An aspartate on a β-strand, flanked by nonpolar side chains, marks the site studied here on the endoribonuclease YbeY from Planctomycetota. The binder is a helical protein of 93 residues. All structures, and every gain, loss or neutral effect described, come from computation and not from measurement.

Target sequence: MAAKHHKPIVVISSSQKAVRVPRKRIAELVDFISRREGERIGSADIAFVDSDDMASMNRRWLDHRGPTDVLSFDMGKDEAAPGISAQLVICGPVAAKQAKDRGLDVQYEILLYVTHGLLHLMGYEDHTIRGGARMHAREEELLREFLKSGKRGRP

Starting binder sequence: SELIKKFEYHKRRYNLYKKSYNKHKKKYNKYKKEAEKVLKKIKKNGGGGDDEDLKELRELLIKMGSSLQQMMAAIIFMNVYIELMEETMEEMQ

Here is the predicted structure of the unmutated complex.
Amino acid sequence: MAAKHHKPIVVISSSQKAVRVPRKRIAELVDFISRREGERIGSADIAFVDSDDMASMNRRWLDHRGPTDVLSFDMGKDEAAPGISAQLVICGPVAAKQAKDRGLDVQYEILLYVTHGLLHLMGYEDHTIRGGARMHAREEELLREFLKSGKRGRP
Amino acid sequence: SELIKKFEYHKRRYNLYKKSYNKHKKKYNKYKKEAEKVLKKIKKNGGGGDDEDLKELRELLIKMGSSLQQMMAAIIFMNVYIELMEETMEEMQ
Repeated sequence: MAAKHHKPIVVISSSQKAVRVPRKRIAELVDFISRREGERIGSADIAFVDSDDMASMNRRWLDHRGPTDVLSFDMGKDEAAPGISAQLVICGPVAAKQAKDRGLDVQYEILLYVTHGLLHLMGYEDHTIRGGARMHAREEELLREFLKSGKRGRP
Repeated sequence: SELIKKFEYHKRRYNLYKKSYNKHKKKYNKYKKEAEKVLKKIKKNGGGGDDEDLKELRELLIKMGSSLQQMMAAIIFMNVYIELMEETMEEMQ
């Protein structure tokens, strides 16, 4: 078994009630993005938090844009799970508000936040206009393909 | 057994976050001390620090905020993995 795909270990926690967290879909999305980008993800720890927790985390950052939709963190390497070690903190109430303001499905907005966080860890950047446009286009492409491939018949 | 492997995975993840917490706590305390020194220098000059002192203070406050974010995230995931370890222990019974 010289070249084989290793399924990411995805752990999802929620301490908020603003949105339903699609745990299975998120785990499938993490694996899908890993395959499409050709980047091994060893683990993804994803926490959905409320607005008070997210605001507390951001208040010391002078370039802060208010409660951030998603934060990613550097935990260091996990030698026993090679590949990217992703840590994402997502504010449930912010995702709900953003979806409402945009007239979008909140479940789609959550998948977009996860995609955005993972692409950042894979080296995409949105500091420049060109970099941001490339990242946004890739996010949309990945989600479009994921949603097409992930549809389930519910007899 | 699979339950022992599951428990050991959770414990290892907990310890990684504990290390991350301690690392960023040390950074936070370092930047805080540096910021206090710069603030003391500004106060000694009658509250009018030069532009370089004010820039340094702002940069240190940003670094303190970033370190605090990392500490808070580490606590969130330490708690997640404590709960997972407890659940796995209950399954062993």

That aspartate is the target's D45, and the binder's R13, Y17, F77 and Y81 converge on it. Binder helix 1 also lies along the target loop carrying M75 and D78, while helix 2 passes the target's F73 and M57. Each variant is compared with the parent sequence, the best design up to that point.

## Variant 1: Y81K

Introduced into the parent sequence, Y81K is predicted to impair binding. The tyrosine, on helix 2, hydrogen-bonds to target D45 and packs against it and target V11. Lysine forms a salt bridge with D45 but gives up the packing, which suggests that charge alone cannot replace the ring.

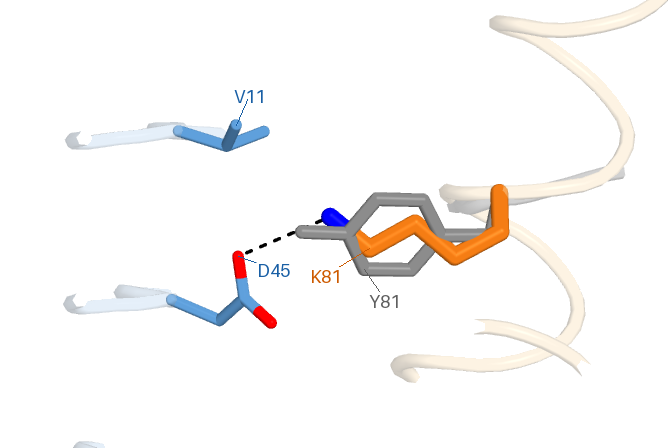
Y81K beside target V11 and D45, with the old side chain in gray, the new one in orange and target residues in blue. Throughout, dashed lines are the polar contacts of just the one model drawn; the text counts only contacts that most of the models share.

## Variant 2: R12T+L16Y+Y81I

The R12T+L16Y+Y81I variant shows greatly reduced predicted binding. On helix 1, T12 loses the salt bridge to target D78, while Y16 keeps the leucine's packing and adds a hydrogen bond to the backbone of target G76. I81 makes no lasting contact. Leaving target V11 and D45 is a plausible cost, though the substitutions cannot be separated.

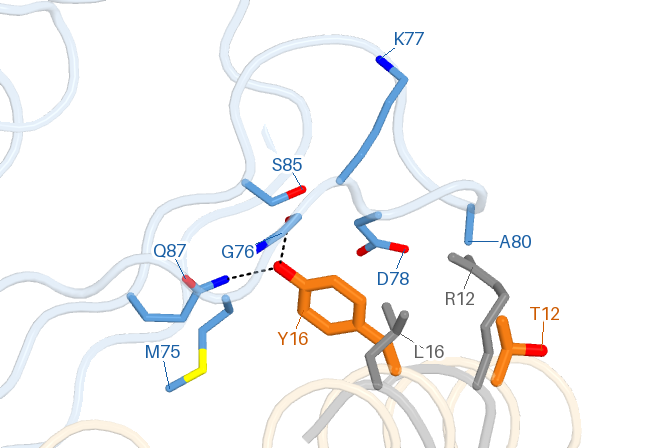
L16Y and R12T near target M75, G76, D78 and A80.

## Variant 3: L16V+Y17W+L61M

With L16V+Y17W+L61M, the binder is expected to be much looser than the parent sequence. The shorter V16 reaches target M75 but no longer D78. W17 still hydrogen-bonds to target D45 but stops packing against it, and M61 only grazes target W61. A poorer fit of helix 1 may be responsible.

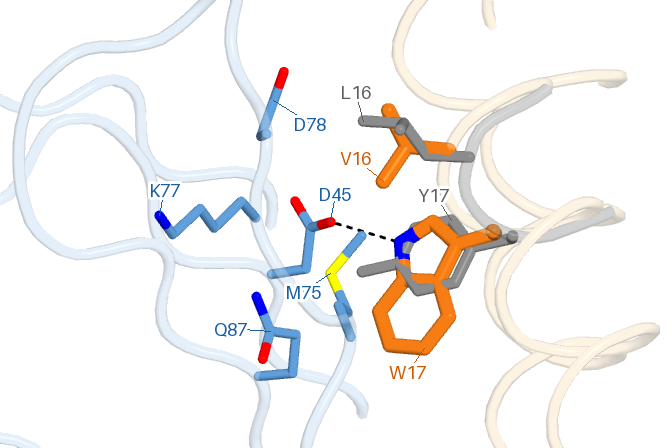
Y17W and L16V near target D45, M75, D78 and Q87.

## Variant 4: R12S

Here R12S is examined, and modelled binding is essentially unaffected. Serine loses the salt bridge to target D78 and most of the contact with target A80. An exposed salt bridge often contributes little because it competes with water, as may be the case here.

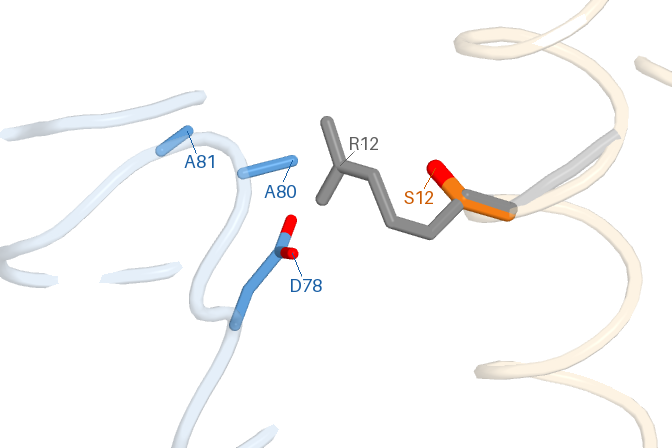
R12S beside target D78 and A80.

## Variant 5: R13E+Q69S+A73V

The binder next receives R13E+Q69S+A73V, and the computed outcome is a decline. R13 forms salt bridges with target D45 and D78; glutamate loses them and puts a like charge near D45. S69 trades a hydrogen bond to the backbone of target M57 for contact with target L62, and V73 adds packing on target V89. Charge repulsion is a likely, though not isolated, cause.

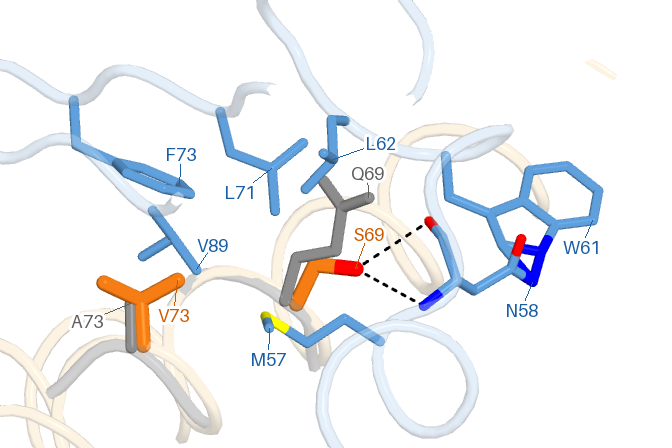
Q69S and A73V near target M57, L62, F73 and V89.

## Variant 6: R12S+I62N+Q70Y

In silico, R12S+I62N+Q70Y should leave affinity about the same. Like the glutamine, Y70 rests on target F73, but it also reaches target M75 and hydrogen-bonds to the backbone of target D74. Binder position 62 remains marginal. The gains may be offset as binder L16 loses its packing and S12 lacks the salt bridge.

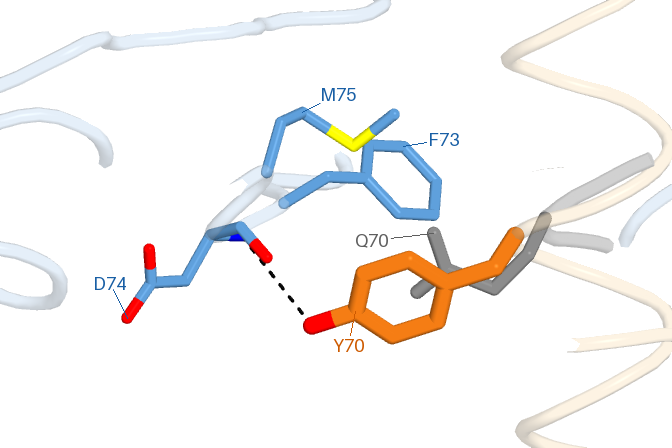
Q70Y against target F73, D74 and M75.

## Variant 7: H24N

Placed in the parent sequence, H24N is not predicted to alter binding. Neither side chain at this helix 1 position holds a steady contact with the target, so there is little to gain or lose.

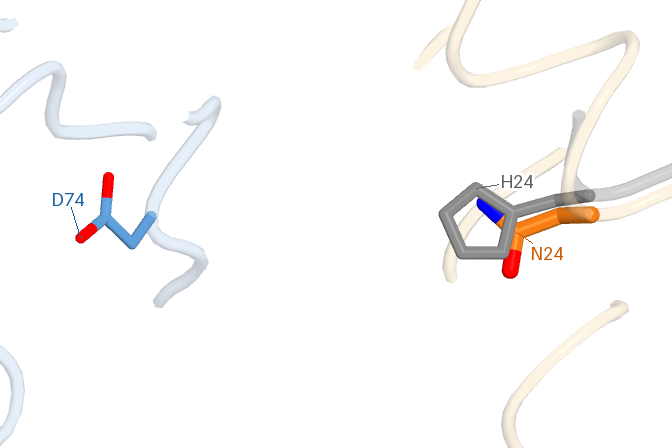
H24N near target D74.

## Variant 8: S20A+Q69K+Q70Y

The S20A+Q69K+Q70Y variant shows improved predicted binding and becomes the parent sequence. Binder A20, Y70 and the unchanged A74 now pack around target M75, whose nonpolar side chain suits methyl groups and aromatic rings. K69 packs against target M57 instead of hydrogen-bonding to its backbone. Better burial of M75 may explain the gain, but Q70Y also appears in the neutral variant 6, and no single substitution can take the credit.

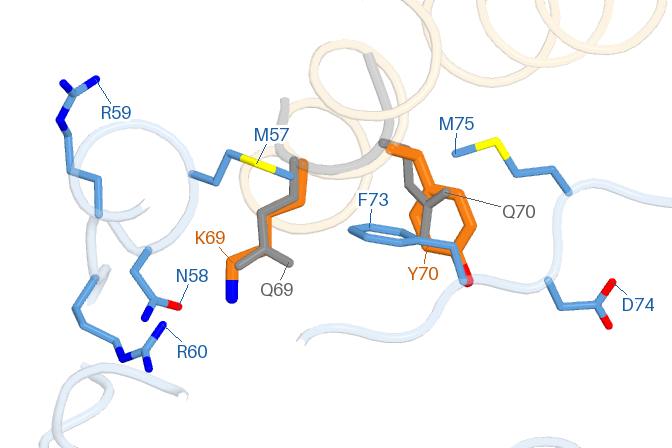
Q69K and Q70Y near target M57, N58, F73 and M75.

## Variant 9: R12N+L61Q+F77A

R12N+L61Q+F77A gives a binder modelled as looser than the parent sequence. F77, on helix 2, covers target D45, I46, A47, Q87 and V89, whereas alanine just brushes Q87. Q61 loses contact with target W61, and N12 loses the salt bridge to target D78. Since R12S alone is tolerated, the missing ring is the leading suspect.

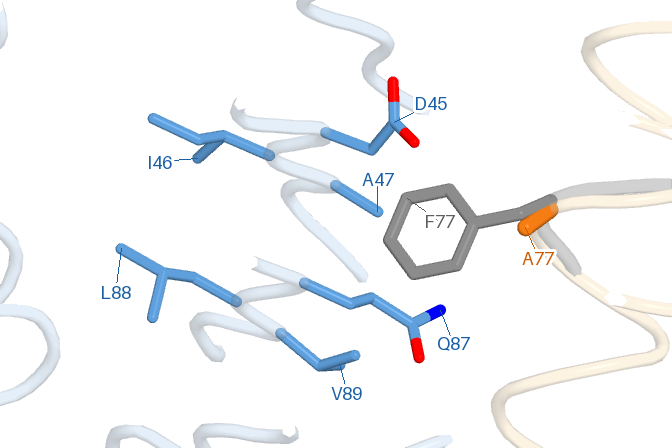
F77A over target D45, I46, A47, Q87 and V89.

## Variant 10: L68W

When L68W is examined, predicted binding is enhanced, and the substitution is carried forward. The leucine, on helix 2, has no lasting target contact. Tryptophan packs on target M57 and hydrogen-bonds to the backbone of target S56, while binder K69 gains contacts with target N58 and F73. The indole, a broad ring with an NH donor, appears to extend the interface onto the target helix.

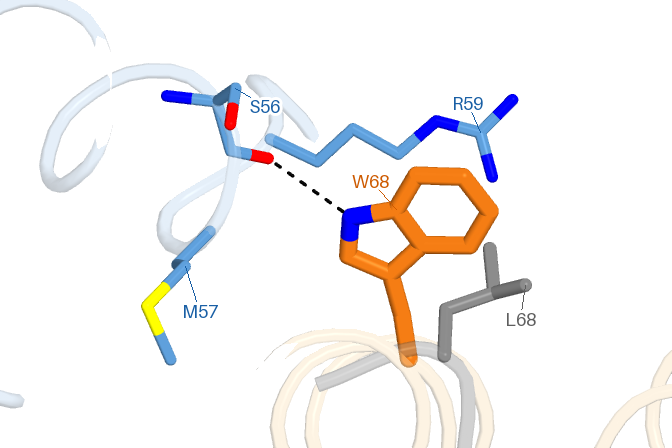
L68W beside target S56 and M57.

## Variant 11: Y70F+I76Y+V80G

The next change is Y70F+I76Y+V80G, for which the prediction is a decline. Without the hydroxyl, F70 loses the hydrogen bond to the backbone of target D74. G80 leaves target S13 and, being glycine, may destabilize helix 2. Y76 improves on the isoleucine's faint contacts, packing on target A47, V49 and M57 and hydrogen-bonding to target S15, but this evidently does not rescue the combination.

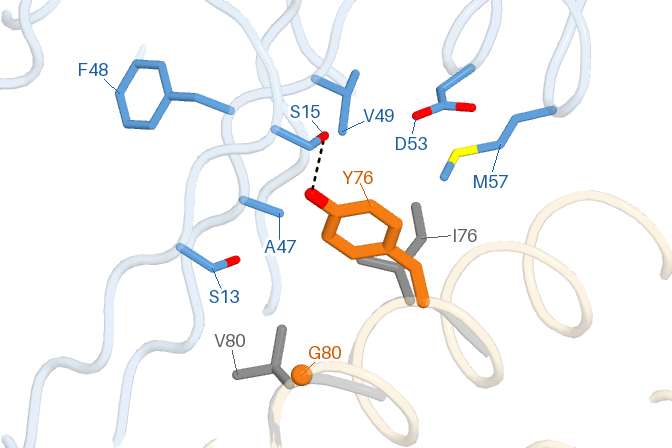
I76Y and V80G near target S13, S15, A47, V49 and M57.

## Variant 12: A73L

In silico, A73L should lower affinity. Leucine keeps the alanine's contact with target F73 and adds target V89. However, binder A20 and A74 come away from target M75, and binder W68 loses its hydrogen bond. A larger side chain may wedge the surfaces apart, a reading consistent with A73V in variant 5.

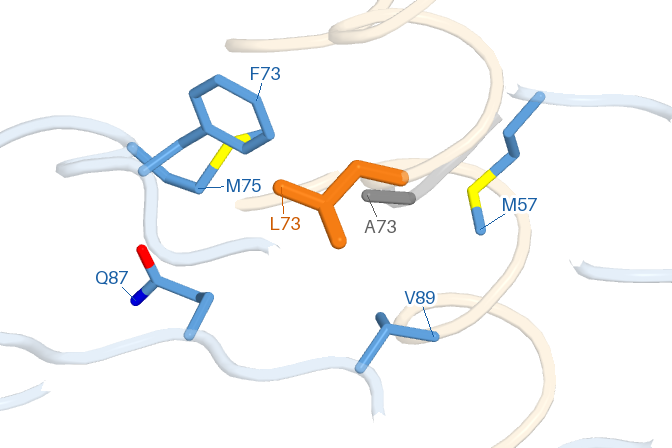
A73L among target M57, F73, M75 and V89.

## Variant 13: Y81R

Swapped into the parent sequence, Y81R leaves computed binding roughly unchanged. Arginine forms a salt bridge with target D45 and, like tyrosine, packs on target V11. The lysine and isoleucine tried earlier both miss V11, so this position seems to require reaching both residues.

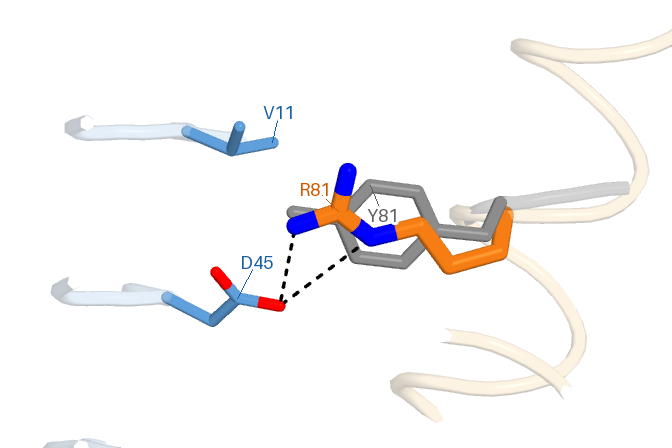
Y81R beside target V11 and D45.

## Variant 14: R13K

The R13K variant shows about the same predicted binding. Lysine keeps the salt bridges to target D45 and D78 and the hydrogen bond to target S43, although it drops the one to target S85. Positive charge appears to matter more than the particular group carrying it.

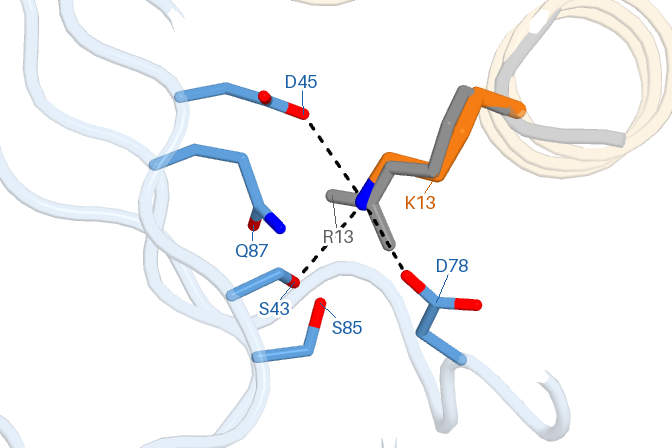
R13K among target S43, D45, D78 and S85.

## Variant 15: R13Y+Y70M+I76M

With R13Y+Y70M+I76M, the binder is expected to be looser than the parent sequence. Y13 hydrogen-bonds to target S43 and D78 but cannot form salt bridges. M70 keeps target F73 while losing D74 and M75. M76 adds packing on target A47, M57 and V89, which probably fails to offset those losses.

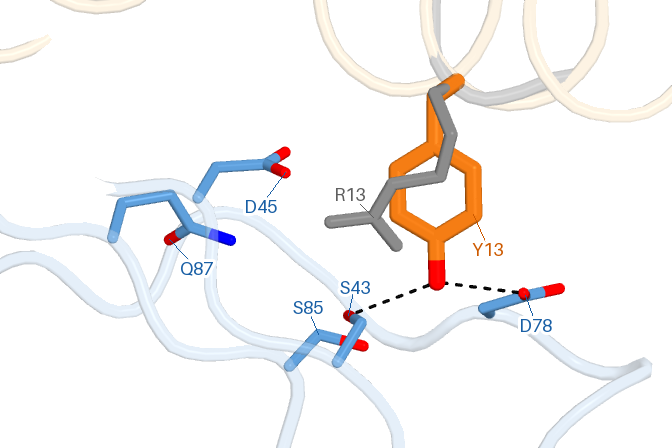
R13Y among target S43, D45, D78 and S85.

## What the target wants

The best design is variant 10, which carries S20A+L68W+Q69K+Q70Y. It is predicted to bind better than the starting sequence, with a confidently modelled interface.

Final binder sequence: SELIKKFEYHKRRYNLYKKAYNKHKKKYNKYKKEAEKVLKKIKKNGGGGDDEDLKELRELLIKMGSSWKYMMAAIIFMNVYIELMEETMEEMQ

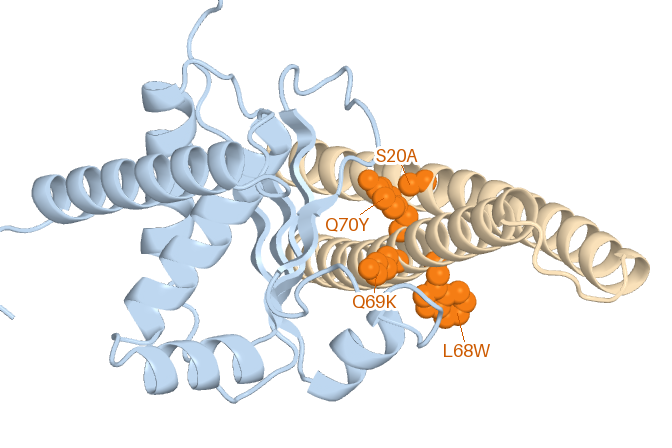
The final complex, with the target in pale blue, the binder in pale orange and the side chains that differ from the start as orange spheres.

Around target D45, the predictions favor arginine or lysine at binder position 13, and tyrosine or arginine at 81, where the side chain also reaches target V11. They favor retaining binder L16 and Y17 against the target loop and F77 over the strands, although these are tested only in combinations. Binder A20, K69 and Y70 are favored as a set near target F73 and M75, and tryptophan at 68 beside target S56 and M57. Binder positions 12 and 24 tolerate serine and asparagine, respectively.

The predictions argue against lysine at binder position 81 and against enlarging A73. With less certainty, they also discourage removing or reversing the positive charge at 13, replacing Y70 and placing glycine at 80.